An aspartate sits in a loop at the heart of this binding site, and it is the residue that this enzyme family uses to turn uridine into pseudouridine. The target is tRNA pseudouridine synthase B from Planctomycetaceae, and the binder is a three-helix miniprotein of 73 residues.

Target sequence: MSSKKSGADLKISGLLNINKPQDITSRQVVNQVQKLIKPTRVGHAGTLDPLATGVLVLCTGSNTRLIRFVQQQPKEYIGDFILGKRSDTDDITGQISETADCRTITRQELENCLPAFEGKIEQIPPQYSAVHIDGRRAYDLARQGNTFEIQPREVEVYKIELLDFEFPRFQLRIVCGSGTYIRSIGRDLGEQLGVGATMSALVRTRIGPFTLDSALELNEELSLGMIAEKLQPAVLAVEHLPHYHCNERELLSLSQGQKLKCKPEHFPTTPDIIEVAVISPQGGLVAIADWEPVENQLSPRQVFHPAPHL

Starting binder: DDDDDDDEDDDLEKLEQELQDAYNEWVDKVKAKNGGKPPSKQEKLAFKRAMQFFLENDMFEEADEFIADVRAL

At the outset, binder helix 1 lies along target R27, helix 2 crosses the loop carrying the aspartate, target D49, and helix 3 reaches target I133 and F148. Each variant is built on the best design so far, the incumbent, and compared with it. Every structure and every change in binding described here comes from computation, and none has been checked by experiment.

With A to L at position 50 installed, the design is predicted to be a poorer binder. Binder A50, on helix 2, only grazes target Y128, and the leucine variant has no reliable pose. The larger side chain may be hard to accommodate in this design, though there are no new contacts to confirm that.

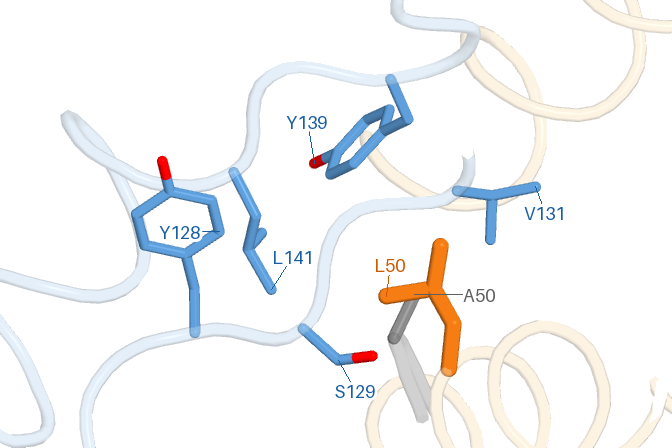
A to L at position 50 near target Y128, V131 and Y139, with the old side chain in gray, the new one in orange and target residues in blue. These views use one predicted model apiece and draw its polar contacts as dashes; the text counts only contacts that most of the models share.

The variant with K to L at position 41 and Q to N at position 52 is expected to bind about as tightly as the incumbent. On helix 2, position 41 gives up its salt bridge to target D23, while position 52 trades a hydrogen bond to target D49 for packing against target T25 and P50. The pose shifts: binder E13 and E16 lose their salt bridges to target R27, and binder D6 and D9 pair with target R41. Gains and losses may cancel, and neither mutation is kept.

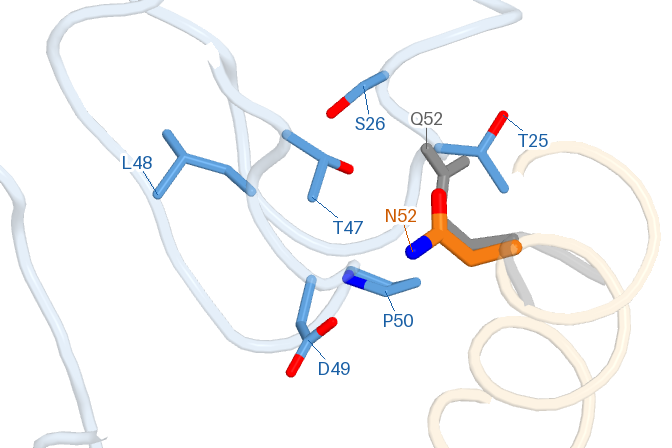
Q to N at position 52 near target T25, D49 and P50, with the old binder overlaid on the new pose.

The predicted effect of M to Y at position 59 is detrimental. Binder M59 rests against target F148 from the loop between helices 2 and 3, and with tyrosine the binder cannot be placed with confidence. Perhaps a flexible chain fits there better than a rigid ring. Methionine stays.

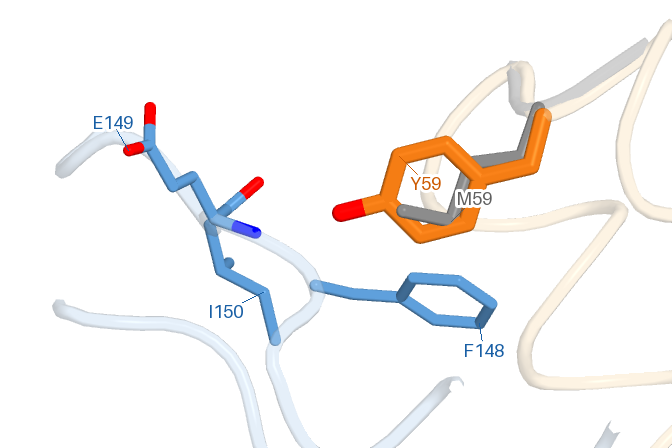
M to Y at position 59, overlaid on the earlier pose beside target F148, E149 and I150.

Together, E to Q at position 16 and E to Y at position 65 are computed to reduce affinity sharply. Binder E16, on helix 1, forms a salt bridge with target R27 and a hydrogen bond with target H44, whereas binder E65, on helix 3, has no lasting contact. The variant yields no dependable pose and is dropped. Losing the charge at position 16 is the natural suspect, but this pair cannot separate the two mutations.

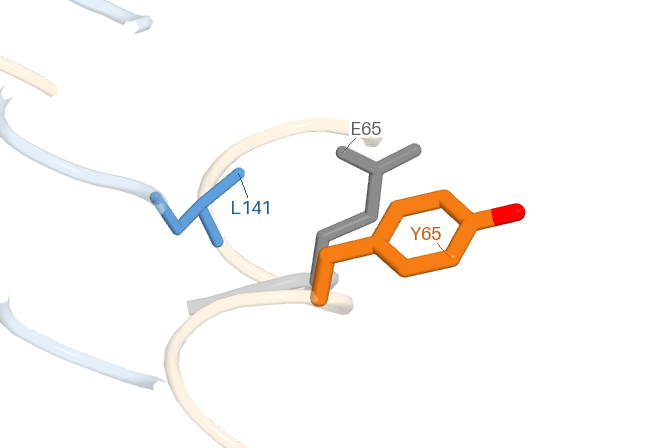
E to Y at position 65, overlaid on the earlier pose with target L141.

Changing K to M at position 48 makes the design bind far better in the prediction. The helix 2 lysine donates a hydrogen bond to the backbone of target D23 and lies against target T25 and P50. Methionine gives up that bond but nestles against all three residues and target I24 as well. Nearby, binder L45 gains contact with target D23, and binder F53 with target L141. The likely lesson is that this patch prefers an uncharged chain, which avoids the cost of stripping water from lysine's amine. This variant becomes the incumbent.

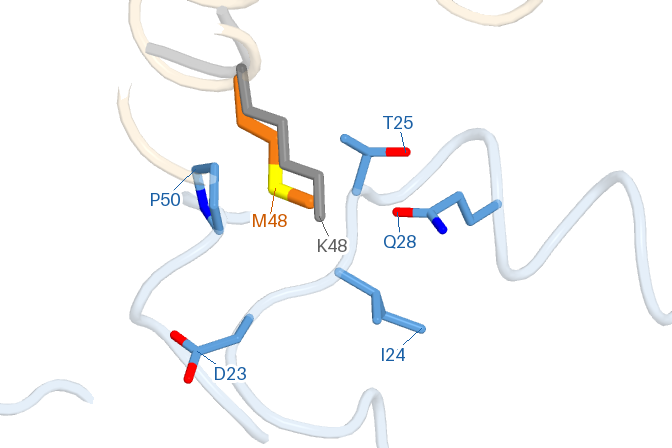
K to M at position 48 among target D23, I24, T25 and P50.

With A to P at position 46 and R to K at position 49 in place, the binder is expected to be weaker. Position 46 only brushes the target either way. Binder K49 keeps the arginine's contacts with target T89 and T93, and even adds a salt bridge to target D91 and contact with target Y128, so the contacts do not explain the loss. Proline, which lacks a backbone NH, may strain helix 2. Both mutations are discarded.

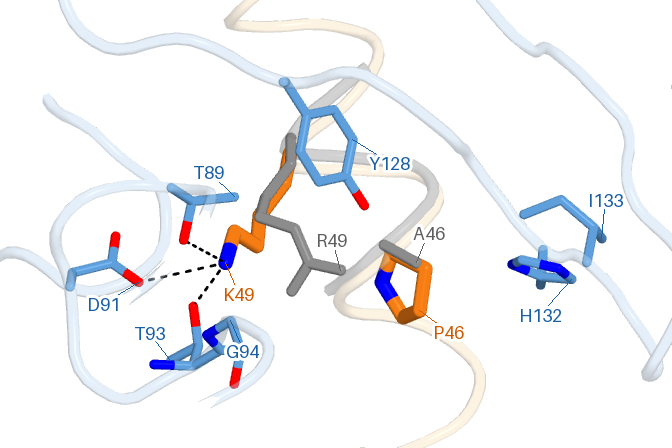
R to K at position 49 and A to P at position 46, with target T89, D91, T93, Y128 and H132.

The complex with Q to D at position 20 is modelled as about as tight as the incumbent's. On helix 1, glutamine hydrogen-bonds to target T25 and touches target R27 and Q28. Aspartate still touches target R27 but bonds to target N31 instead, and binder Q17 loses contact with target R27. One hydrogen bond plausibly stands in for the other, and the incumbent holds.

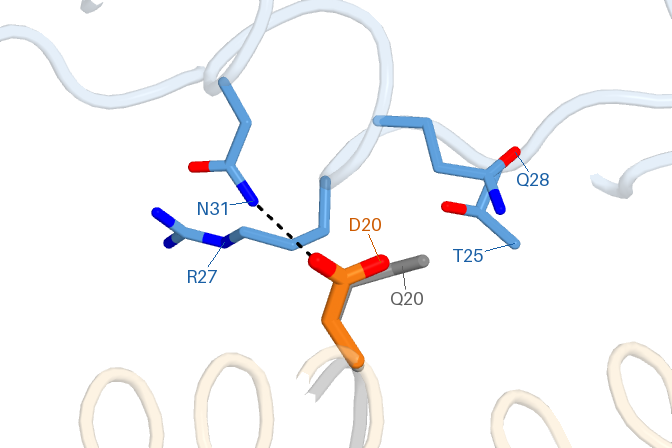
Q to D at position 20 near target T25, R27, Q28 and N31.

The computed effect of E to I at position 16 is severely detrimental. Isoleucine can supply neither the salt bridge to target R27 nor the hydrogen bond to target H44, and no trustworthy pose emerges. Both variants that remove this carboxylate fare badly, and this one changes nothing else, which suggests that binder E16 anchors helix 1. It stays.

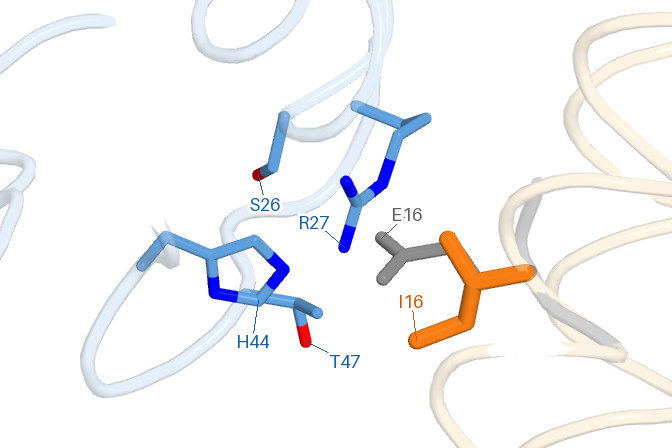
E to I at position 16, overlaid on the earlier pose near target R27 and H44.

The pairing of Q to D at position 17 with L to R at position 45 is predicted to lower affinity. Binder Q17 touches target R27 and hydrogen-bonds to target N31, while aspartate forms a salt bridge with that arginine. Binder L45 leans on target D23, while its replacement adds a salt bridge there and reaches target T93. Binder E56 also loses a backbone hydrogen bond with target R153. The new ion pairs may not repay their desolvation, and aspartate is a poor helix former. Neither mutation is kept.

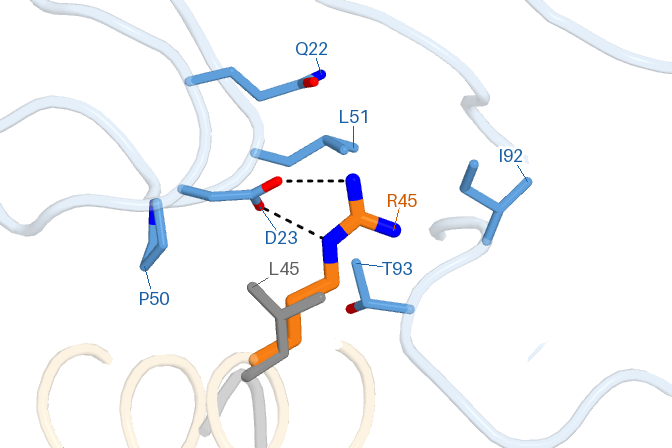
L to R at position 45 near target D23, P50 and T93.

Changing E to D at position 56 makes little difference to predicted binding. The shorter helix 2 residue loses its salt bridge with target R183, its contact with target Y181 and its backbone hydrogen bond with target R153, yet remains near the like charge of target D49. Those lost contacts apparently contribute little overall. The incumbent keeps its glutamate.

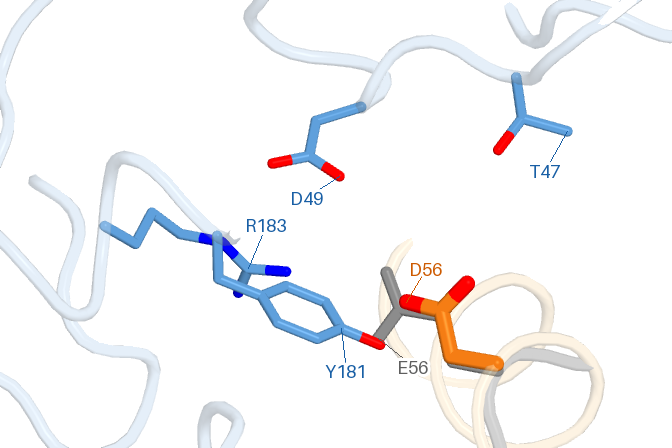
E to D at position 56 near target D49, Y181 and R183.

With L to N at position 45 and N to D at position 57 installed, the design is predicted to be a far poorer binder. Position 45 moves from target D23 to target T93. Position 57, also on helix 2, leaves target F148 and turns its hydrogen bond with target R153 into a salt bridge. Binder F53 comes away from target Q127 and I150, and binder E56 from target R153. Looser packing along the helix may be the cause, though either mutation could be responsible. Both are dropped.

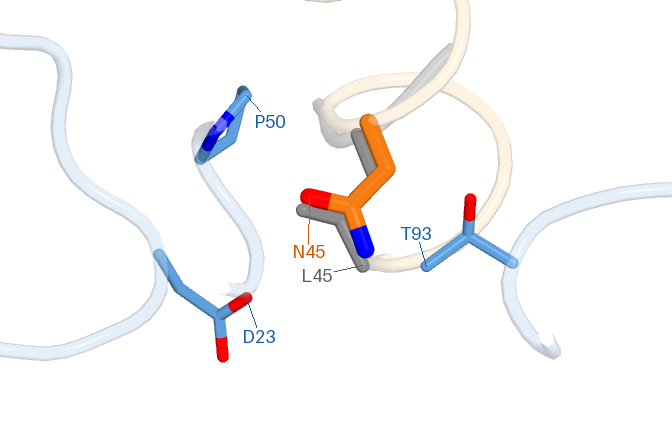
L to N at position 45 near target D23, P50 and T93.

The variant carrying R to Y at position 49 and A to G at position 63 is expected to bind more tightly than the incumbent. Where arginine engages target T89 and T93, tyrosine lies against target D49, P50, T93 and R183 and hydrogen-bonds to target D91. Binder L45 gains contact with target T93, although binder E56 loses its salt bridge to target R183. A ring with a polar tip seems well suited to these loops. Position 63, on helix 3, has no stable contact before or after, so tyrosine is the likelier contributor, but it is not tested alone. Both mutations enter the new incumbent.

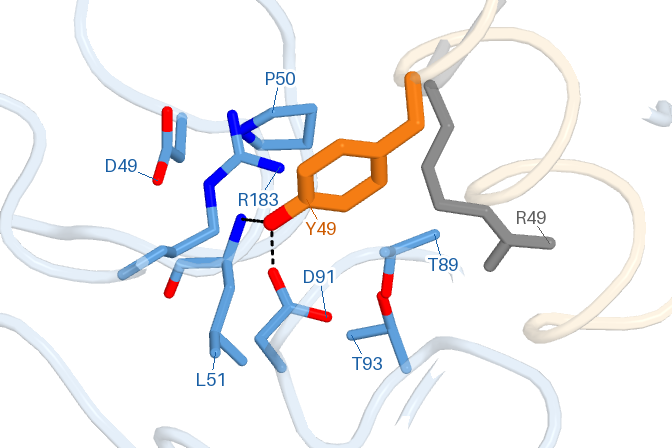
R to Y at position 49 among target D49, P50, D91, T93 and R183.

The predicted effect of A to L at position 50, now on this incumbent, is roughly neutral. Alanine skims target Y128 and V131, whereas leucine presses against target Y128, A138 and Y139. Binder A46 and E62 gain contacts, but binder F66 loses target V131 and Y139, and binder N57 loses target F148. The same mutation lowered predicted binding in the starting design, so tolerance for bulk here seems to depend on the surrounding sequence. Alanine stays.

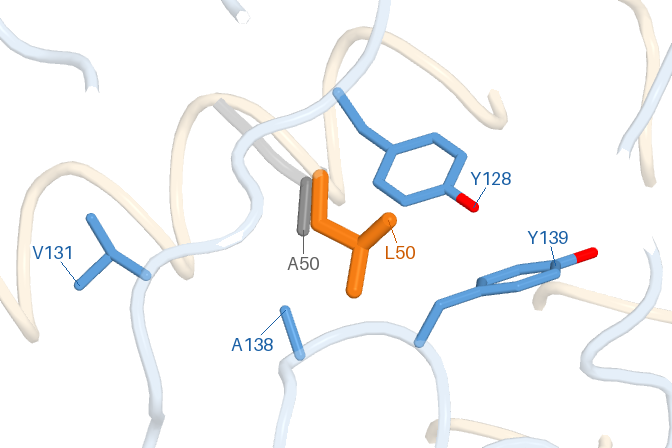
A to L at position 50 near target Y128, V131, A138 and Y139.

The mutation Q to S at position 20 is computed to reduce affinity. Serine still touches target R27 but loses the hydrogen bond to target T25 and the contact with target Q28. Farther off, binder N57 leaves target F148 and binder F66 leaves target V131. Unlike aspartate, serine finds no replacement hydrogen bond, which may explain why the two fare differently. Glutamine is retained.

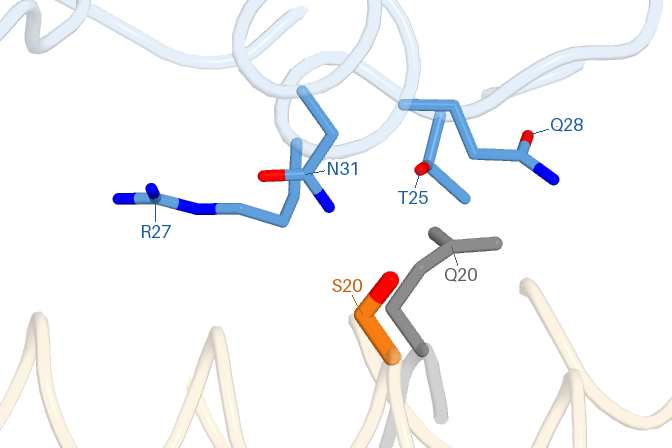
Q to S at position 20 near target T25, R27, Q28 and N31.

The best design overall carries K to M at position 48, R to Y at position 49 and A to G at position 63. Its interface is modelled with confidence, and it is predicted to bind far better than the starting design.

Final binder: DDDDDDDEDDDLEKLEQELQDAYNEWVDKVKAKNGGKPPSKQEKLAFMYAMQFFLENDMFEEGDEFIADVRAL

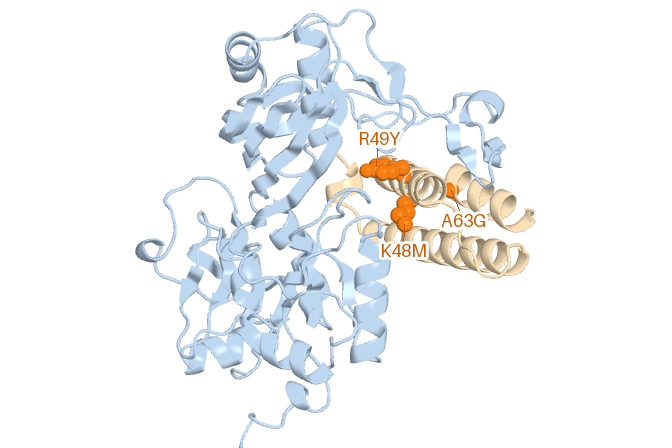
The final complex, with the target in pale blue, the binder in pale orange and the side chains that differ from the start as orange spheres.

For this target, the predictions favor uncharged, close-packing side chains in the middle of helix 2. The clearest case is methionine at binder position 48, against target D23, I24, T25 and P50. Tyrosine at position 49, reaching target D91, is probably another, although it arrives together with glycine at position 63. Binder L45, F53 and F66 extend the packing, but none is tested on its own. On helix 1 the predictions favor polar side chains: glutamate at position 16 for target R27 and H44, and a residue at position 20 that can hydrogen-bond to target T25 or N31.

Above all, the predictions argue against removing the carboxylate at binder position 16. They also disfavor serine at 20 and tyrosine at 59, and show no gain from leucine at 50. Proline at 46 and polar replacements for binder L45 are suspect, on the evidence of paired mutations only. Extra salt bridges are an unreliable guide here, since several variants gain them and are still predicted to bind less well.